The target is the transcription elongation factor GreA from Bacilli: MVDKVYPMTLEGKEKLENELEELKTVKRKEIVERIKIARGFGDLSENSEYESAKDEQAFVEGRITTIETMIRFAQIIDNNGVDKDEVSIGKSITFIEMPDGEEETYTIVGSAEADPFSGKISNESPIAKSLIGKKLGEMATVSTPGGDMEVKIVKVS

The starting design is a 72-residue helical minibinder: RRRRIKRRLRILFILAWNQSGLKDPEAARRFLRAFEKFMRPVDRALAEDPDITFEAFMRRLREFVADFRRSQ

Co-folded model of the target and the binder:
Amino acid sequence: MVDKVYPMTLEGKEKLENELEELKTVKRKEIVERIKIARGFGDLSENSEYESAKDEQAFVEGRITTIETMIRFAQIIDNNGVDKDEVSIGKSITFIEMPDGEEETYTIVGSAEADPFSGKISNESPIAKSLIGKKLGEMATVSTPGGDMEVKIVKVS
Amino acid sequence: RRRRIKRRLRILFILAWNQSGLKDPEAARRFLRAFEKFMRPVDRALAEDPDITFEAFMRRLREFVADFRRSQ
Repeated sequence: MVDKVYPMTLEGKEKLENELEELKTVKRKEIVERIKIARGFGDLSENSEYESAKDEQAFVEGRITTIETMIRFAQIIDNNGVDKDEVSIGKSITFIEMPDGEEETYTIVGSAEADPFSGKISNESPIAKSLIGKKLGEMATVSTPGGDMEVKIVKVS
Repeated sequence: RRRRIKRRLRILFILAWNQSGLKDPEAARRFLRAFEKFMRPVDRALAEDPDITFEAFMRRLREFVADFRRSQ
């Protein structure tokens, strides 16, 4: 038995379940069909398509396994009773770097789902820790390699 | 417009570092040097093509950060 748990909201779990269903019922079948078509031809361009299709198959199967593990060991975090203007896991926050930065929007998620490049920051990261519990309009300090950065929360949803 | 793209890349780089949980000053200096190396070609590209988009750099930054983390 794996001792790892995956904190997430109920809505986050539902999104994972929907993605899992799409992967299993749509993506997996599309890839099997691509592979069948590629195997039906025997020239070099078809070998390239076969290899590409096999790579996508591996990605899809790996994603399925990862999601199944996350759902199996999910630890549901309840946001009931949390003010709608209060930052918490599962919410999207928009902040600006003071005094004149532009708006940046990120969703706070569990560490297994985190990817800053897709707009998702870990609830265990220093920035998320400095933001959780704060409300719309409040200031927070982000530790950076070059010093501290001040941000203002301008939207919580 | 160039300042906006550079600011967004800087923030994204900071968030990627922040997610790593590394607070060691020596690691922070290494990360800053890595960012400076990444930004040199970005500055040149922005000077040569004012229509270039943030997304063009975001993919390269993701790969750069992944490579940096593997080398540590």

The site on GreA has an acidic edge (E97, D100, E102, E104) beside a largely hydrophobic patch (F95, Y106, P126, I127, M149). One flanking loop presents P116 and F117, and another T144 and P145. Binder helix 1 runs across the site, helix 2 meets the P145 loop, and helix 3 covers F117. Residues numbered 95 and above are GreA's, and all lower numbers and all mutations belong to the binder.

The structures and the direction of each binding change are computed, with no measurement to confirm them.

## Variant 1: Q19→E

In the starting design, Q19 of helix 1 rests against GreA's P116. With glutamate here the design is more likely to bind, by the model, and becomes the running best. E19 keeps P116, reaches I121 and S122, and hydrogen-bonds to the S122 backbone. A carboxylate is a good acceptor for a backbone NH, which probably explains the gain.

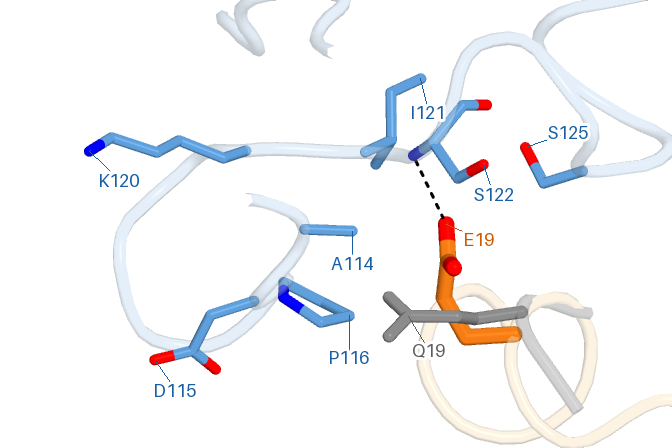
Q19→E near GreA's P116, I121 and S122, with the old side chain gray, the new one orange and target residues blue. These views use one predicted model apiece and draw its polar contacts as dashes; the text follows the consensus of the predictions, so the two can differ.

## Variant 2: R7→N + L12→Y + A16→L + N18→W

R7 forms a salt bridge with D100, L12 and A16 lie against the F117 loop, and N18 hydrogen-bonds to the backbones of I127 and S143. The combination is expected to hurt badly. No reliable complex emerges, perhaps because three larger side chains crowd the contact face of helix 1.

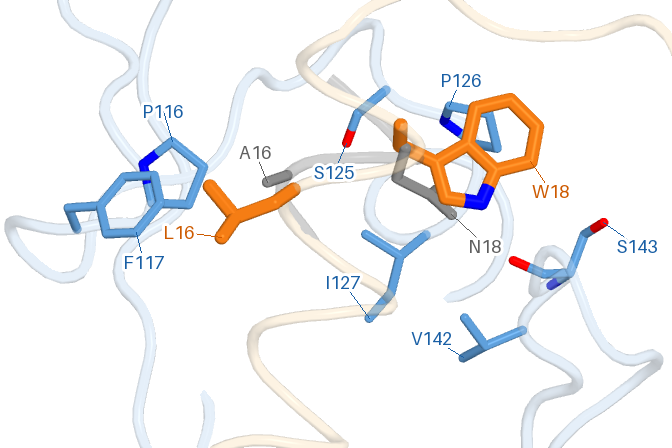
N18→W and A16→L, superposed on the earlier pose, near GreA's F117, P126 and I127.

## Variant 3: R10→Q + L15→F + N18→E + V65→N

R10 pairs with E97, L15 sits on Y106 and I127, N18 on P126 and I127, and V65 on F117. By the model, this variant is far less likely to bind, and its placement is uncertain. Extra bulk and charge near I127 could be responsible, though the mutations cannot be separated.

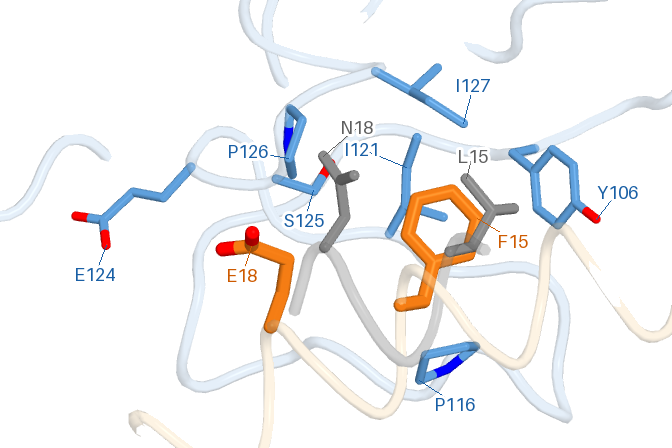
L15→F and N18→E beside GreA's Y106, P126 and I127.

## Variant 4: L12→P

L12, in the middle of helix 1, contacts P116 and F117. Proline is expected to hurt severely, leaving no convincing docked structure. It removes leucine's reach and lacks the NH needed for helical hydrogen bonding, so it probably distorts the main contact helix.

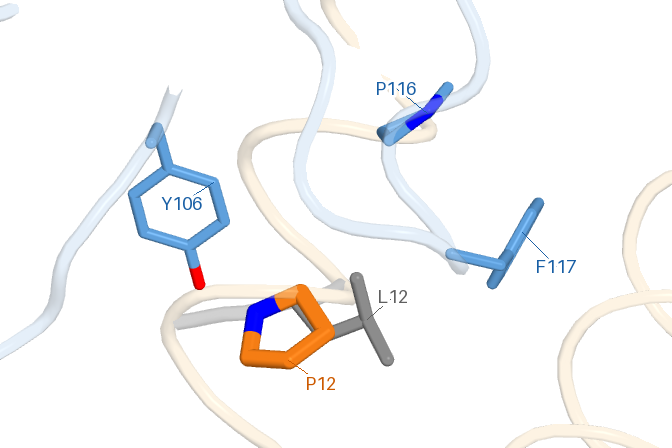
L12→P next to GreA's Y106, P116 and F117.

## Variant 5: W17→I

The indole of W17 covers T144 and P145. Isoleucine makes the design less likely to bind, by the model. I17 touches only P145, while N18 loses its backbone hydrogen bonds and I11 leaves M149, although R8 gains a salt bridge to E104. The broad ring may help seat this end of the helix.

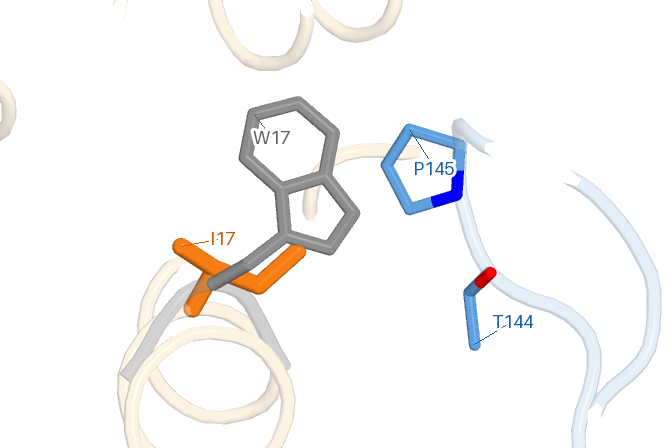
W17→I against GreA's T144 and P145.

## Variant 6: I11→R + I14→V + L32→S + R62→L

I11 and I14 share M149, L32 touches P145, and R62 pairs with D115 while leaning on F117. These mutations are expected to hurt greatly. The binder finds no dependable position, plausibly because hydrophobic packing and a salt bridge are given up together.

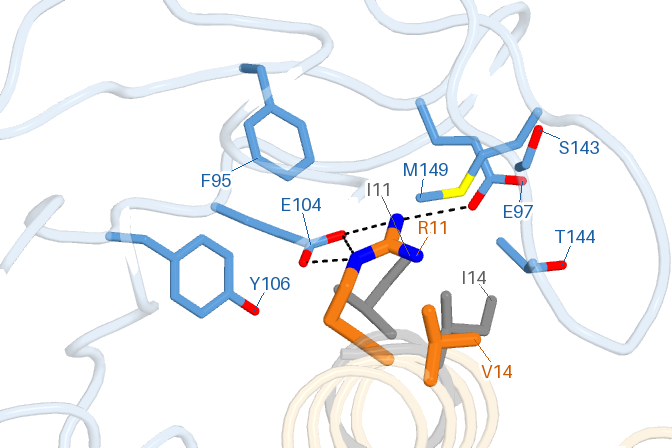
I11→R and I14→V near GreA's E104, T144 and M149.

## Variant 7: R7→K + R8→P + A16→D + V65→L

R7 pairs with D100, R8 only grazes E104, and A16 and V65 both meet F117. Binding becomes far less likely, by the model, with no trustworthy arrangement of the chains. A proline within helix 1 and a carboxylate facing the phenyl ring are both reasonable suspects.

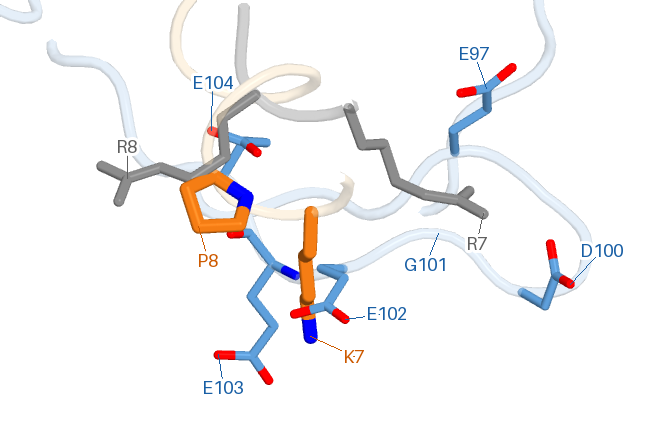
R7→K and R8→P, superposed on the earlier pose, near GreA's D100, E102 and E104.

## Variant 8: E19→L

E19 fits against P116, I121 and S122 and hydrogen-bonds to the S122 backbone. Leucine alone is expected to hurt a great deal, and the complex is no longer well defined. It is similar in size but cannot accept a side-chain hydrogen bond, suggesting that the polar tip is what matters.

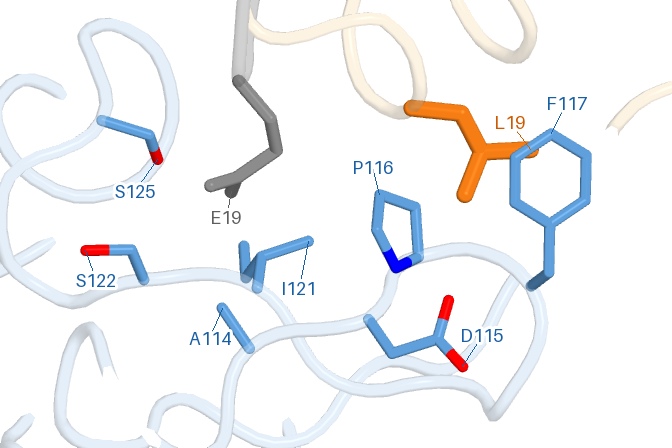
E19→L, superposed on the earlier pose, beside GreA's P116, I121 and S122.

## Variant 9: M58→R

M58 in helix 3 lies against F117. Arginine is expected to make little difference, and it is not kept. R58 hydrogen-bonds to the F117 backbone and R62 to S118, so polar contacts seem to offset the lost packing.

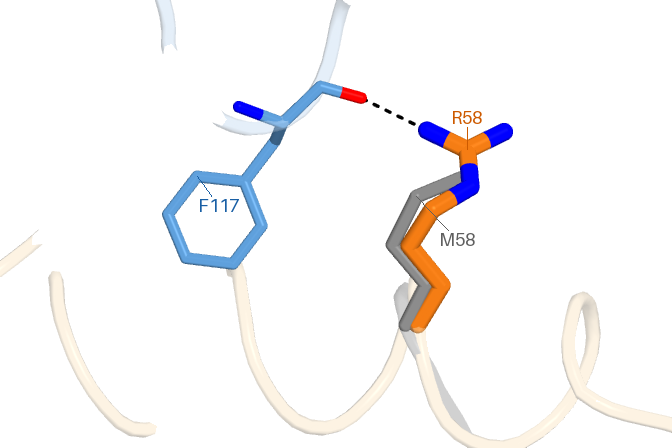
M58→R beside GreA's F117.

## Variant 10: R8→L + L12→S + L15→E + A16→Q

R8 brushes E104, while L12, L15 and A16 form a nonpolar face against Y106, P116, F117 and I127. The model finds this variant much less likely to bind and cannot place it reliably. Turning that face polar probably removes the packing at the center of the interface.

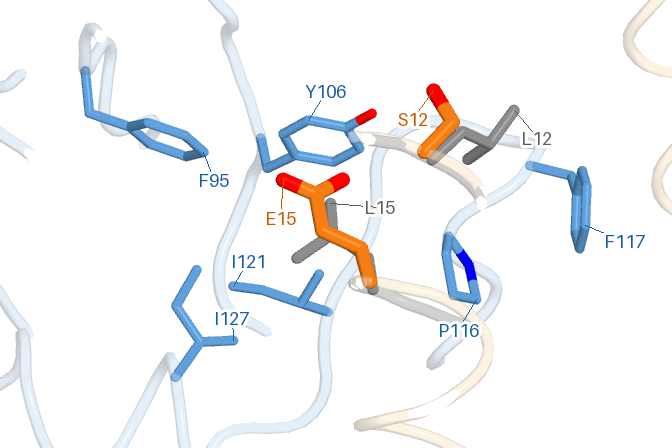
L15→E and L12→S, superposed on the earlier pose, near GreA's Y106, F117 and I127.

## Variant 11: N18→L

N18 touches P126 and I127 and hydrogen-bonds to the I127 and S143 backbones. With leucine the design is about as likely to bind, by the model, so the running best stands. L18 retains only P126 and I11 leaves M149, but E19 gains a hydrogen bond to S125. The asparagine's hydrogen bonds appear dispensable, perhaps because they do little more than repay the cost of burying an amide.

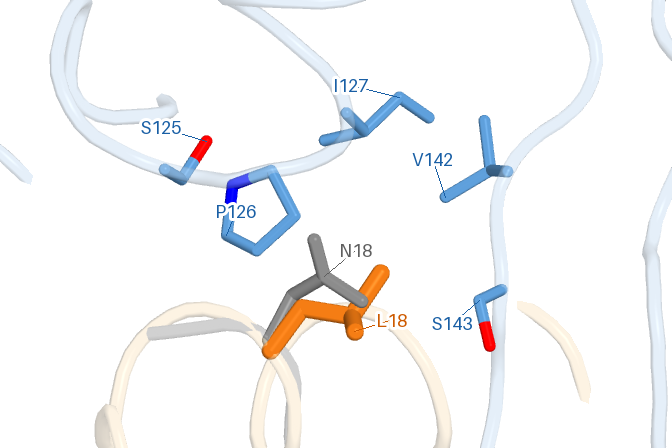
N18→L near GreA's P126, I127 and S143.

## Variant 12: A16→V + E19→N

A16 touches F117, and E19 reaches past P116 to I121 and S122. The pair is expected to hurt. V16 still meets F117, but N19 keeps only P116. Asparagine is probably too short to reach the S122 backbone, although valine may also contribute to the loss.

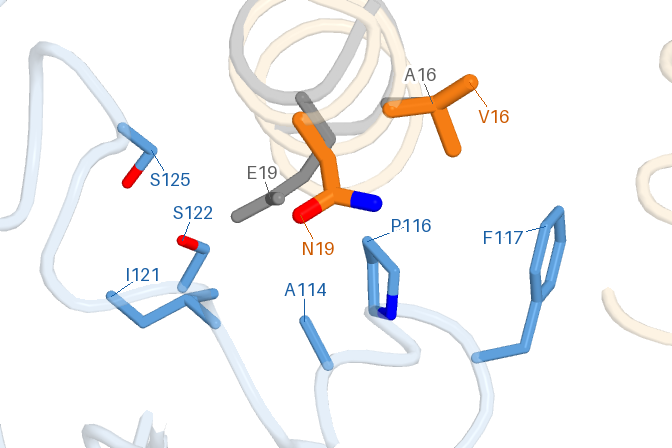
E19→N and A16→V near GreA's P116, F117 and S122.

## Variant 13: I14→N + F31→E

I14 sits on T144 and M149, while F31 in helix 2 just skims P145. By the model, the result is far less likely to bind and has no settled binding mode. N14 would put an amide against methionine, and E31 might disturb the binder's own packing.

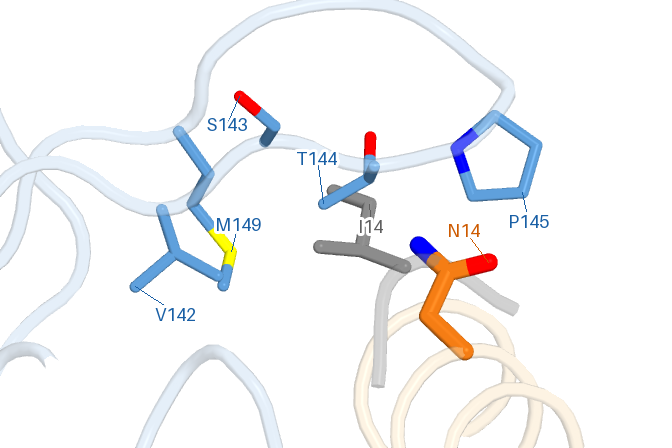
I14→N beside GreA's T144 and M149.

## Variant 14: L15→V + M58→K

L15 contacts Y106 and I127, and M58 contacts F117. Together the mutations are expected to help, and they join E19 in the running best. V15 keeps Y106, and K58 hydrogen-bonds to the F117 backbone. At the acidic edge, R7 leaves G101 and gains a salt bridge to E97, while R8 settles against E102 and E104. The smaller valine may let helix 1 shift, but neither mutation is tested alone.

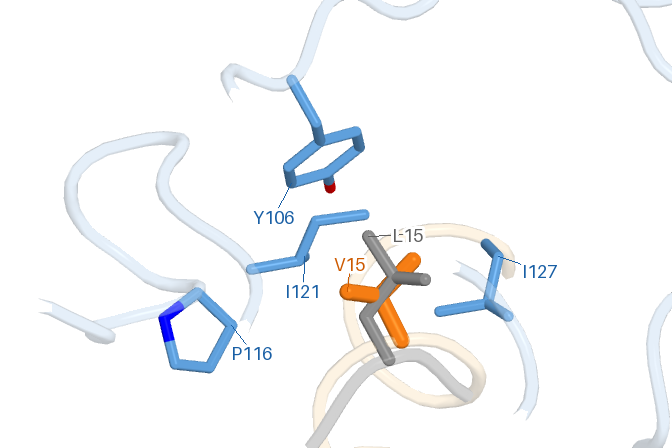
L15→V near GreA's Y106 and I127.

## Variant 15: I11→V + R33→D

I11 now touches F95, E97, E104 and M149, whereas R33 has no consistent contact with GreA. The change is expected to be roughly neutral and is not carried forward. V11 retains F95 and E104, and R7 loses E97. A smaller branched side chain apparently suffices at position 11.

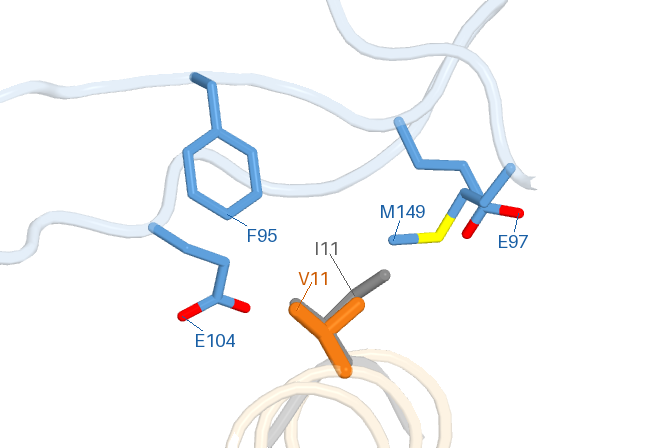
I11→V among GreA's F95, E97, E104 and M149.

## Variant 16: R7→Y + E19→V + K58→G + V65→K

R7 pairs with E97 and D100, E19 hydrogen-bonds to S122 and S125, and K58 and V65 engage F117. This set is expected to hurt heavily and yields no credible complex. Losing E19 is a likely cause, given the leucine result there, but the other mutations also remove or alter contacts.

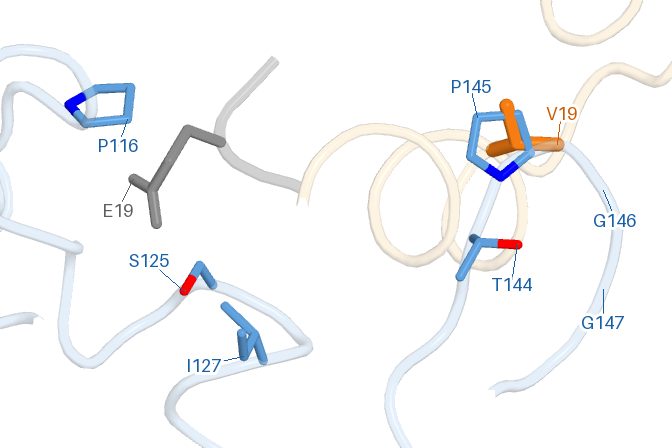
E19→V, superposed on the earlier pose, with GreA's P116, S125 and I127.

## Variant 17: I11→V + N18→L + A28→Y + F57→L

I11 lies among F95, E97, E104 and M149, N18 bonds to the I127 and S143 backbones, and A28 touches P145. F57 makes no lasting target contact. The variant is more likely to bind, by the model, and becomes the running best.

V11 keeps F95 and E104, L18 keeps P126, and Y28 spans P145 and G146. R62 gains a hydrogen bond to S118, while R7 loses E97, W17 loses T144, and E19 no longer packs against S122 but still bonds to its backbone. Since V11 and L18 are roughly neutral in earlier variants, tyrosine covering the proline loop is an attractive explanation, though L57 or the combination could matter too.

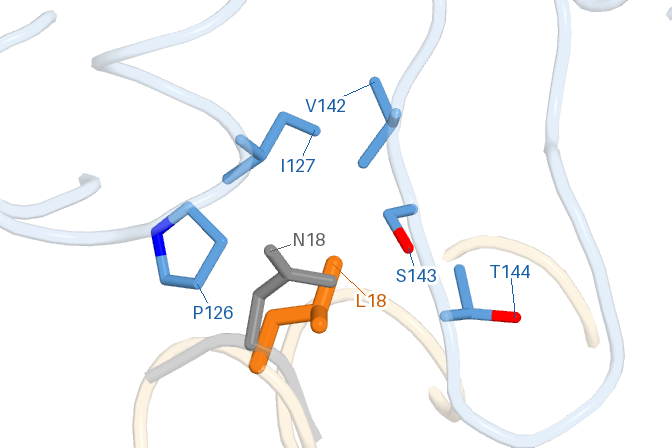
N18→L near GreA's P126, I127 and S143.

## The resulting design

The best design is variant 17, which carries I11→V + L15→V + N18→L + Q19→E + A28→Y + F57→L + M58→K and is far more likely to bind than the start, by the model.

Its sequence is: RRRRIKRRLRVLFIVAWLESGLKDPEAYRRFLRAFEKFMRPVDRALAEDPDITFEALKRRLREFVADFRRSQ

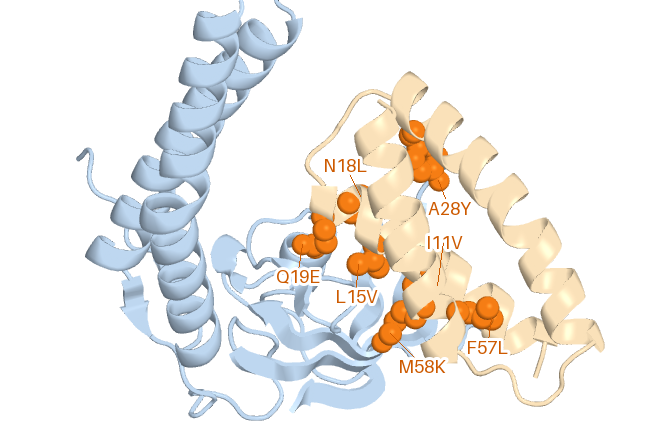
The final complex, with GreA pale blue, the binder pale orange and side chains that differ from the start as orange spheres.

## What GreA wants from a binder

The predictions favor an unbroken helix 1 with a compact nonpolar face: valine or isoleucine at 11, leucine at 12, isoleucine at 14, valine or leucine at 15, and alanine at 16. The clearest single preference is glutamate at 19, reaching the backbone of GreA's S122. Position 18 accepts asparagine or leucine.

Around this core, the predictions favor tryptophan at 17, and possibly tyrosine at 28, against the P145 loop. In the best model, arginines at 4, 7 and 8 face the acidic edge, L61 and V65 cover F117, and R62 pairs with D115, though none of these is tested alone. Position 58 tolerates methionine or a long basic side chain.

The predictions argue against proline in helix 1, a nonpolar or shortened side chain at 19, and isoleucine in place of the ring at 17. Less directly, from combined mutations, they also disfavor polar or much bulkier residues on the central hydrophobic face.